# A nanobody against a bacterial antibiotic biosynthesis monooxygenase

A phenylalanine on a strand of the target, a bacterial antibiotic biosynthesis monooxygenase, was the landmark of the binding site. It lay beside a helical surface, and the aromatic side chains of the starting nanobody's CDR2 loop gathered around it. All structures and binding outcomes described here were computed, and none was measured.

Target sequence: MHSSQTGTQPVTVVITCTIQPDKLELARRELRAVIRQVMALEPACLGIRVHEDARAPNRWLIVEQWASEAAFTGPHMQQPHMQAFMQTAQTFLDGQADFGFWHETLAT

Starting nanobody: EVQLVESGGGVVQPGRSLRLSCAASGFKLIFAFSHWVRQAPGKGLEWIGYIWAFGYTKYNPSLKSLVTISRDDSTNTLYLQMNSLRAEDTAIYYCAKSEHLDSTDDYLEYIDYWGKGTLVTVSS

Folding the sequences together gives this model.
């Protein structure tokens, strides 16, 4: 089975960020809460994996699978739960997050 | 209603720095891709960069060492800092907004709203 009109290509979104050390428990709680809402309400999200750096637990790597890049950058970011999360994240992030967009070529 | 109003343009001597501002209303900068774009006389539009969610920035590789995009969320104001200006930086500078992007390099295609621009002239 192939894509219809132009082909919607799934994307892996890789996000890295640093959490203010004294805000790590708040950040963990807030991230878990928003992920529950994403998984319940946004069928374009195919999965989310959260990682803390083994040597610096306030350094996070988040790997997300989405139906398309447009679904992530558009509707996802406009959801009320995401906008509430983005406002709260201003209080616990240290600096800016980085985003990467990747195409999976092999999975086992 | 979405509005974007640029300011801070004018005549500046080569080698100097300049910071442009863009006052945004009708939306919050933190929820959008907020872009700077310029157009030199007789040339096409040149995308400079954007700032997005969580402070993420992306720049045109040819300009990245010369510019910094930032945002003040409390005043909903977008900034473009330009350093070591040269005559070739003479252009109309626009701030712009898009709701989403994809992985193509044609960011201009996604822009929904444009400011009216501010002229920067780099001249002795």
């Amino acid at each position: 089975m192939h894509s219809s009109q132009t082909g919607t290509q799934p994307v892996t979104v890789v996000i890295t960020c640093t959490i203010q050390p004294d805000k790590l428990e708040l950040a963990r709680r807030e991230l878990r809460a928003v992920i529950r809402q994403v998984m319940a309400l946004e069928p374009a999200c195919l999965g989310i994996r959260v990682h803390e750096d083994a040597r610096a637990p306030n350094r996070w790597l988040i790997v997300e699978q989405w139906a398309s890049e447009a679904a992530f950058t558009g509707p996802h970011m406009q959801q009320p739960h995401m906008q509430a999360f983005m406002q709260t994240a201003q209080t616990f992030l240290d600096g800016q997050a980085d985003f990467g967009f990747w195409h999976e070529t092999l999975a086992t | 209603e979405v509005q974007l109003v640029e300011s801070g343009g004018g005549v500046v001597q080569p080698g100097r720095s300049l910071r442009l501002s863009c006052a945004a209303s009708g939306f919050k900068l933190i929820f959008a891709f907020s872009h700077w774009v310029r157009q030199a006389p007789g040339k096409g539009l040149e995308w400079i960069g954007y700032i997005w969610a969580f402070g993420y920035t992306k720049y045109n590789p040819s300009l990245k060492s010369l510019v910094t995009i930032s945002r003040d969320d409390s005043t909903n104001t977008l900034y473009l800092q330009m350093n070591s200006l040269r005559a070739e930086d003479t252009a109309i500078y626009y701030c712009a907004k898009s709701e989403h992007l994809d992985s193509t390099d044609d960011y201009l295609e996604y822009i929904d709203y444009w400011g009216k621009g501010t002229l920067v002239t780099v001249s002795s």

Residues were numbered sequentially along each chain, not by an antibody scheme. Each step edited the best design so far, the baseline, and was compared with it.

## The aromatic residues of CDR1 and CDR2

In step 1, p.Phe31Pro + p.Phe54Tyr was predicted to bind far worse. In the baseline, binder Phe31 rested on target Gln83, Met86 and Gln87, with a backbone hydrogen bond to Gln78. Binder Phe54 occupied a pocket of target Phe85, Met86, Ala89, Leu93, Ala97 and Phe99. The variant could not be placed reliably. Proline may have distorted CDR1, or tyrosine's hydroxyl may have suited the nonpolar pocket poorly.

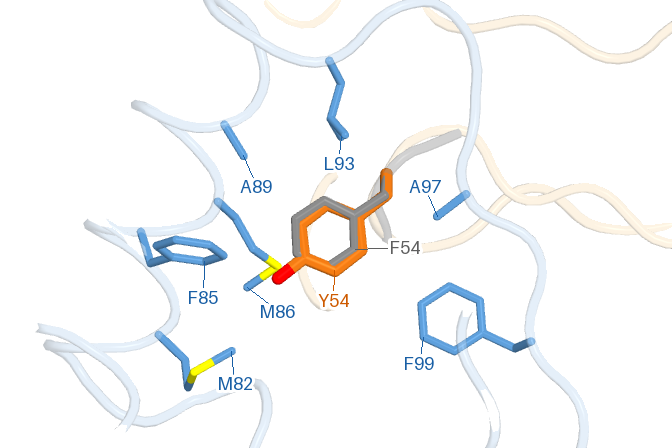
The p.Phe54Tyr edit, with the old side chain gray, the new one orange, and target residues including Phe85, Met86 and Phe99 blue. Here and below, any dashes link polar atoms that lie close in one sampled model; the text counts only contacts that most of the models share.

Step 2, p.Phe31Gly + p.Trp52Gly, sharply decreased predicted affinity. Binder Trp52 had bridged the target's helical Phe72, Thr73 and Met77 and its strand residues Phe99 and Phe101. No dependable binding mode emerged, plausibly because the glycines removed much hydrophobic surface and loosened both loops.

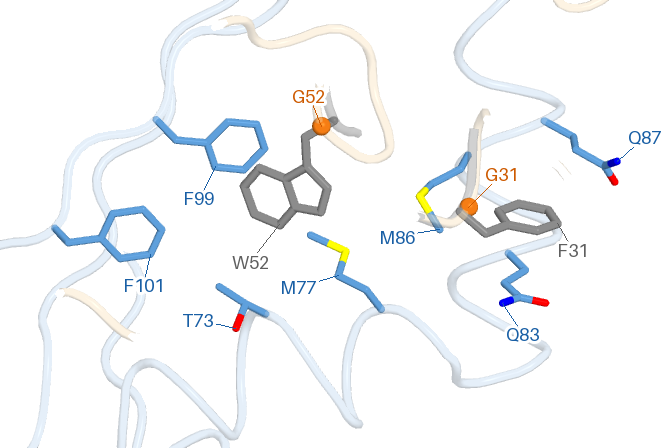
The p.Phe31Gly + p.Trp52Gly variant laid onto the baseline pose, near target Met77, Met86 and Phe99.

With p.Phe31Thr + p.Phe33Leu, step 3 was expected to reduce affinity greatly. Binder Phe33 had leaned on target Thr73, so both edits took rings away from the helical surface. The smaller, branched replacements may have covered it poorly, but the modelled complex was too uncertain to show this.

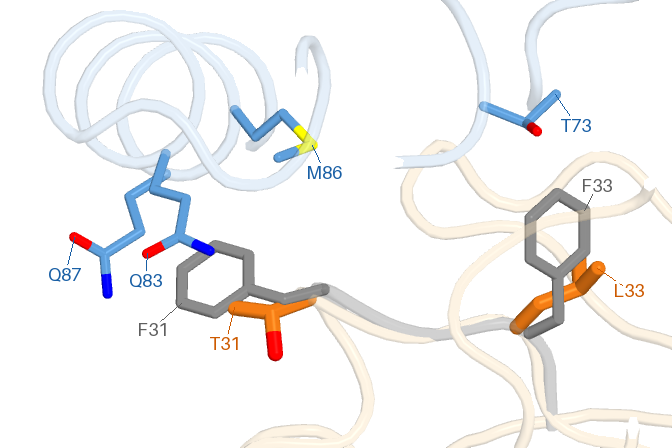
The p.Phe31Thr + p.Phe33Leu variant superimposed on the baseline pose, with target Thr73, Gln83, Met86 and Gln87.

Step 4 combined p.Phe31Leu + p.Ser103Phe and was predicted to bind far worse, with no trustworthy pose. Leucine kept the hydrophobicity of position 31 but lacked its flat ring. Phenylalanine added bulk in CDR3, where the Ser103 backbone had hydrogen-bonded to target Glu69. Either edit could have been responsible.

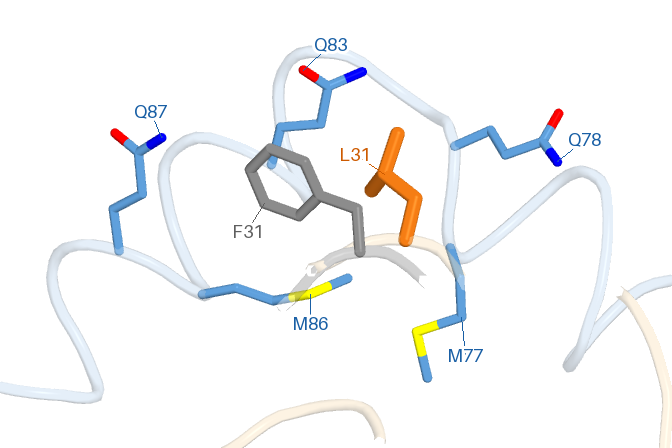
The p.Phe31Leu edit beside target Gln78, Gln83, Met86 and Gln87.

For p.Phe31Tyr + p.Leu101Asp in step 5, predicted affinity decreased. Binder Tyr31 kept the bond to target Gln78 and the packing on Gln83 and Met86, and added hydrogen bonds to Gln87 and the Gln83 backbone. In CDR3, however, Asp101 lost leucine's backbone bond to target Thr73, and binder Ser103 lost its bond to target Glu69. Placing a carboxylate near that glutamate may have displaced the loop, although neither edit was tested alone.

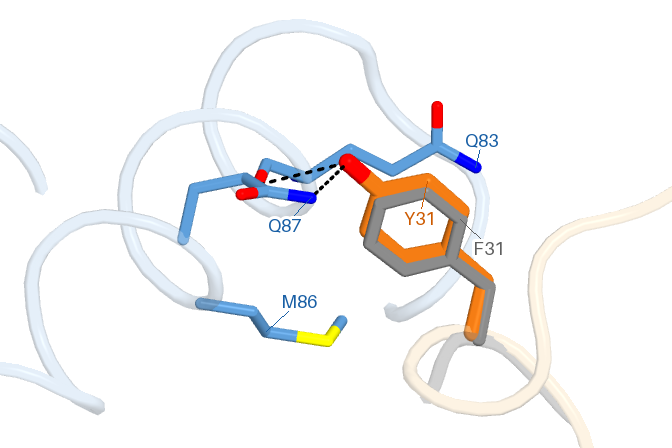
The p.Phe31Tyr edit against target Gln83, Met86 and Gln87.

Step 6, p.Trp52Gly + p.Glu99Asp, was expected to reduce affinity severely and gave no reliable complex. Binder Glu99 had only grazed target Thr73, Gly74 and Gln78, so loss of the broad tryptophan ring seemed the likelier cause. The starting design remained the baseline.

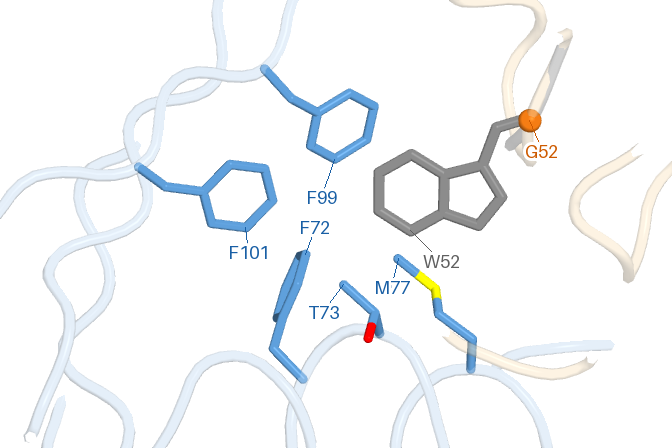
The p.Trp52Gly edit laid onto the baseline pose, among target Phe72, Thr73, Met77, Phe99 and Phe101.

## The hydrophobic pocket and its rim

In step 7, p.Ala32Ile + p.Tyr56Ser was predicted to bind better and became the baseline. Binder Ile32 brushed target Gln78, whereas alanine had made no persistent contact. Binder Ser56 gave up tyrosine's contact with target Asp98 but stayed against Phe99, which binder Ala53 now also reached. Binder Ser103 gained a further hydrogen bond to target Glu69, although binder Asp102 came close to that like charge. These scattered changes suggested a modest resettling of the loops that could not be assigned to either edit.

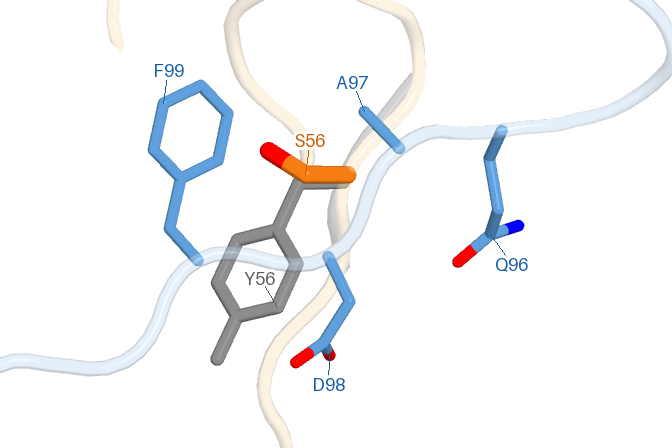
The p.Tyr56Ser edit alongside target Gln96, Ala97, Asp98 and Phe99.

Step 8 introduced p.Phe54Val + p.Ser103Lys, and predicted affinity decreased steeply. No credible arrangement was found. Valine was probably too short for the pocket that Phe54 had filled while pairing its backbone with that of target Ala97. Lysine, despite its complementary charge, may have been too long to reproduce serine's bonding to target Glu69.

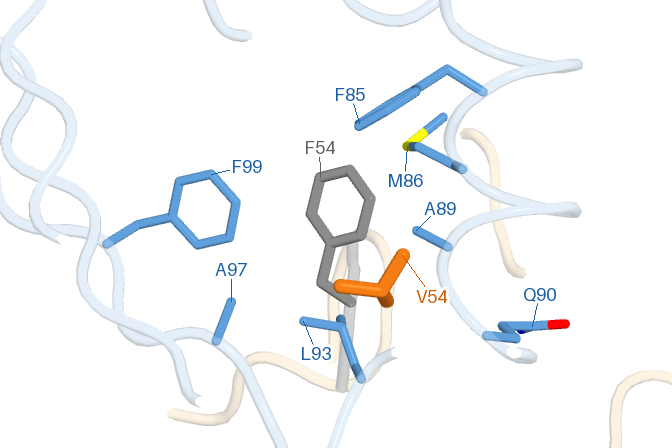
The p.Phe54Val edit among target Phe85, Met86, Ala89, Leu93, Ala97 and Phe99.

The edits of step 9, p.Ile30Met + p.His100Tyr, were expected to enhance affinity, and both were carried forward. Binder Ile30 had packed only against target Gln90, whereas the longer, flexible methionine also lay across Met86 and Gln87. Binder Tyr100 kept histidine's contact with target Gly74 and exchanged Thr73 for Ala70. Wider coverage of the helix by Met30 was a plausible contribution, but it was not isolated.

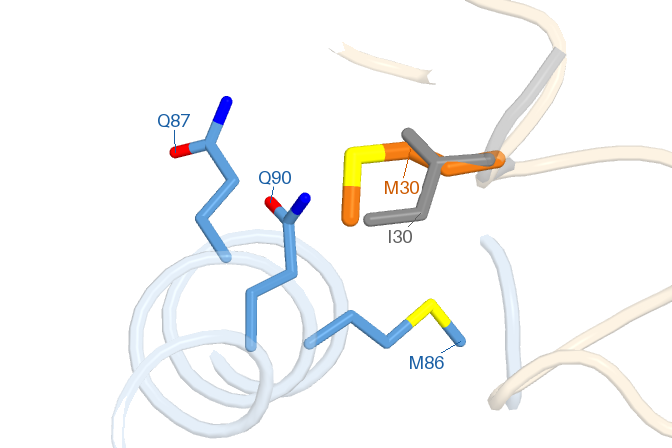
The p.Ile30Met edit next to target Met86, Gln87 and Gln90.

Step 10, p.Lys28Tyr + p.Gly55Phe, left predicted affinity essentially unchanged and was not retained. Binder Phe55 kept glycine's backbone bond to target Gln96 and added packing against it. Binder Tyr28 lost lysine's faint contact with target Gln87, and binder Ala53 parted from target Met77. The gains and losses may have cancelled, or all may have mattered little.

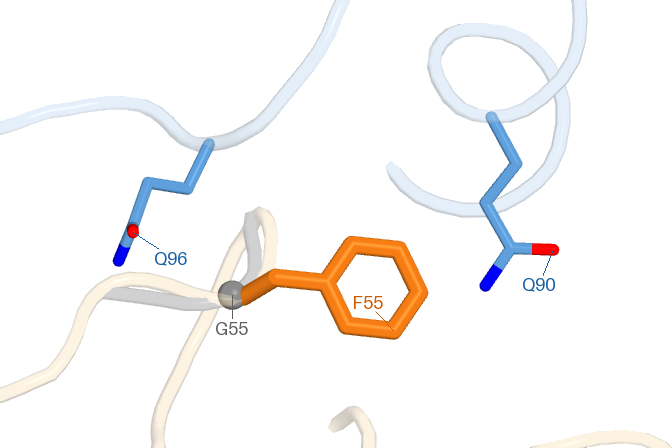
The p.Gly55Phe edit with target Gln90 and Gln96.

In step 11, p.Gly55Thr + p.Glu99Asp was predicted to bind about as well as the baseline, which stood. Binder Thr55 merely skimmed target Gly95 and Gln96 without the backbone bond, and the shorter Asp99 lost a marginal contact with target Gln78. Binder Ala53 and Tyr100 also lost their packing on target Phe99 and Gly74, respectively. These contacts therefore appeared dispensable in this setting.

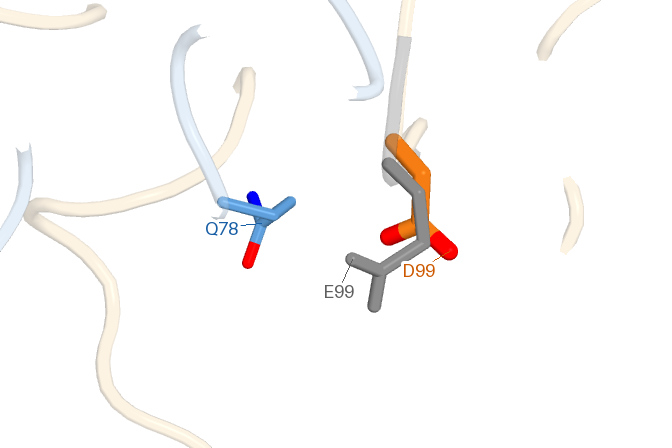
The p.Glu99Asp edit near target Gln78.

## CDR3, CDR1 and the helical surface

With p.Tyr100Met + p.Asp105Ala in step 12, predicted affinity increased, giving a new baseline. Binder Met100 kept the contact with target Gly74 but not Ala70, and position 105 had no steady contact before or after. Binder Asp102 now packed against target Glu69, while binder Ala53 lost target Met77. The contacts did not readily explain the gain, although removing negative charge from an acidic loop that faced Glu69 might have helped.

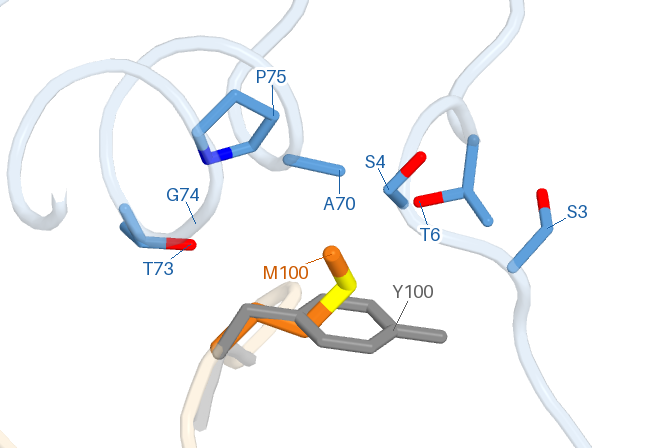
The p.Tyr100Met edit with target residues including Ala70, Thr73, Gly74 and Pro75.

Step 13, p.Phe31Gln + p.Glu99Thr, was predicted to bind worse. Binder Gln31 preserved the backbone bond to target Gln78 and both packed against and hydrogen-bonded to Gln83, but it no longer covered Met86 or Gln87. Binder Thr99 made the same glancing contacts as glutamate. The likeliest reading was that a new hydrogen bond had not compensated for the ring's packing.

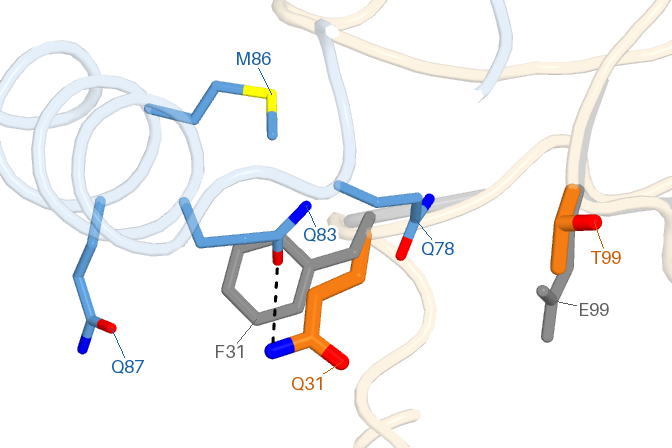
The p.Phe31Gln + p.Glu99Thr edits with target Gln78, Gln83, Met86 and Gln87.

For p.Glu99Asp + p.Met100Tyr in step 14, predicted affinity held level, and the baseline was kept. Binder Asp99 remained peripheral. The restored tyrosine reached target Ala70 and Thr73 as well as Gly74, while binder Asp102 lost its packing on target Glu69. Broader contact at position 100 brought no evident benefit, and the tie cautioned against crediting methionine alone for step 12.

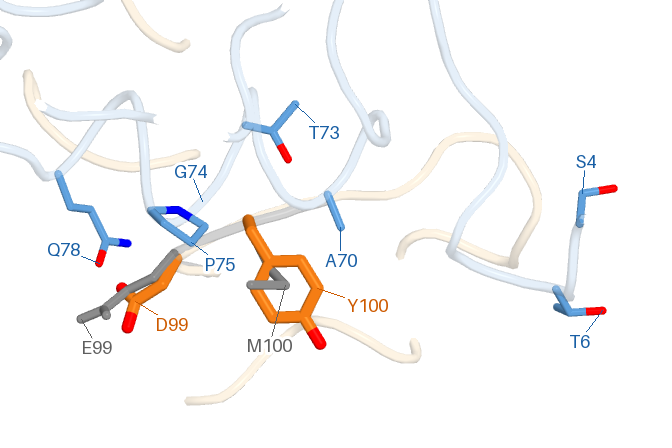
The p.Glu99Asp + p.Met100Tyr edits near target Ala70, Thr73, Gly74 and Gln78.

## CDR2 and the target strand

Step 15, p.Ser56Ile + p.Ser103Asn, was expected to reduce affinity greatly. Binder Ile56 touched target Ala97 in addition to Phe99, but binder Phe54 lost its backbone pairing with Ala97 and its contact with target Phe85. Binder Ala53 left target Phe99, and Asn103 retained only the backbone bond to target Glu69. The branched isoleucine may have levered CDR2 out of position, although weaker anchoring of CDR3 could also have contributed.

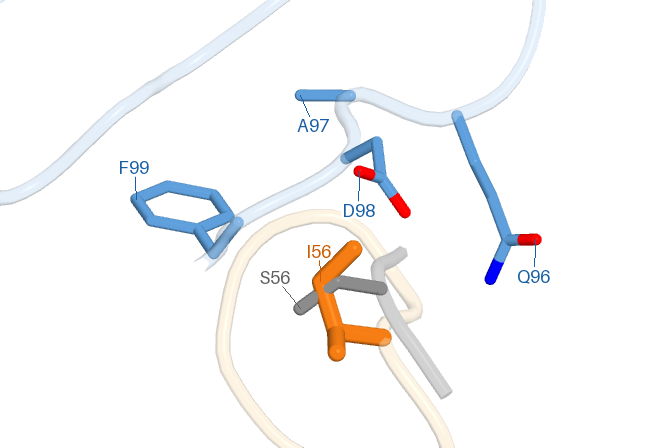
The p.Ser56Ile edit beside target Gln96, Ala97, Asp98 and Phe99.

In step 16, p.Ala53Tyr + p.Tyr110His was predicted to bind far worse. Binder Tyr53 met target Met77 and Met86 instead of Phe99, and neither residue at position 110 engaged the target steadily. Binder Met100 shifted from target Gly74 to Ala70, and binder Asp102 stopped packing on target Glu69. A large ring between binder Trp52 and Phe54 may have crowded the interface, though an indirect effect of His110 on CDR3 remained possible.

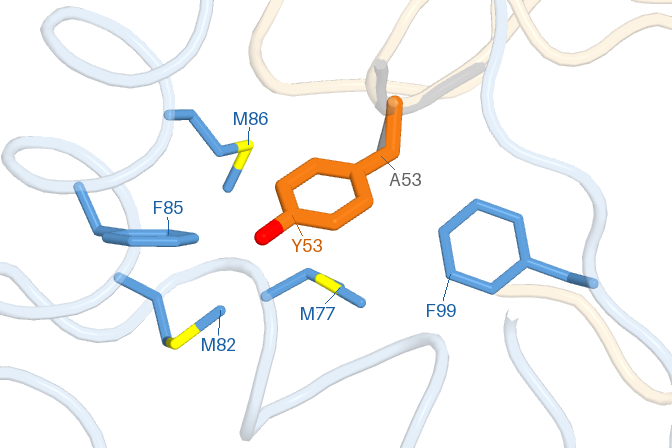
The p.Ala53Tyr edit among target Met77, Met82, Phe85, Met86 and Phe99.

## The interface as a whole

The best design was the one from step 12, which was predicted to bind far better than the start and had a confidently modelled interface. Relative to the start, it carried p.Ile30Met + p.Ala32Ile + p.Tyr56Ser + p.His100Met + p.Asp105Ala.

Final nanobody: EVQLVESGGGVVQPGRSLRLSCAASGFKLMFIFSHWVRQAPGKGLEWIGYIWAFGSTKYNPSLKSLVTISRDDSTNTLYLQMNSLRAEDTAIYYCAKSEMLDSTADYLEYIDYWGKGTLVTVSS

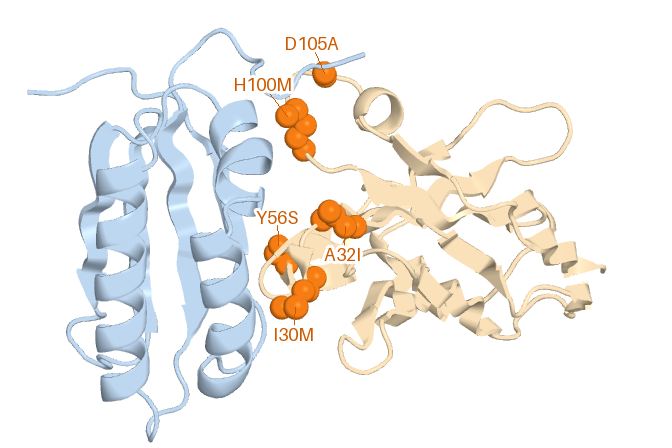
The final complex, with the target pale blue, the binder pale orange, and side chains that differ from the start as orange spheres.

The predictions favored a binder built on an aromatic core: Phe31 on the helix around target Met86, Trp52 spanning target Met77 and Phe99, and Phe54 in the hydrophobic pocket with its backbone paired to target Ala97. Binder Phe33 added packing on target Thr73, and framework Asp73 hydrogen-bonded to target Gln90. Around this core, the favored binder had a long, flexible side chain at 30, isoleucine at 32, and small residues at 53 and 56. In CDR3, it kept Leu101 and Ser103 hydrogen-bonded to target Thr73 and Glu69, with methionine or tyrosine at 100 and alanine at 105. Binder positions 28, 55 and 99 tolerated some change.

Because the edits came in pairs, these preferences for single positions remained inferences. Within that limit, the predictions argued against replacing the core rings, enlarging positions 53 or 103, putting isoleucine at 56, or adding negative charge at 101, close to target Glu69.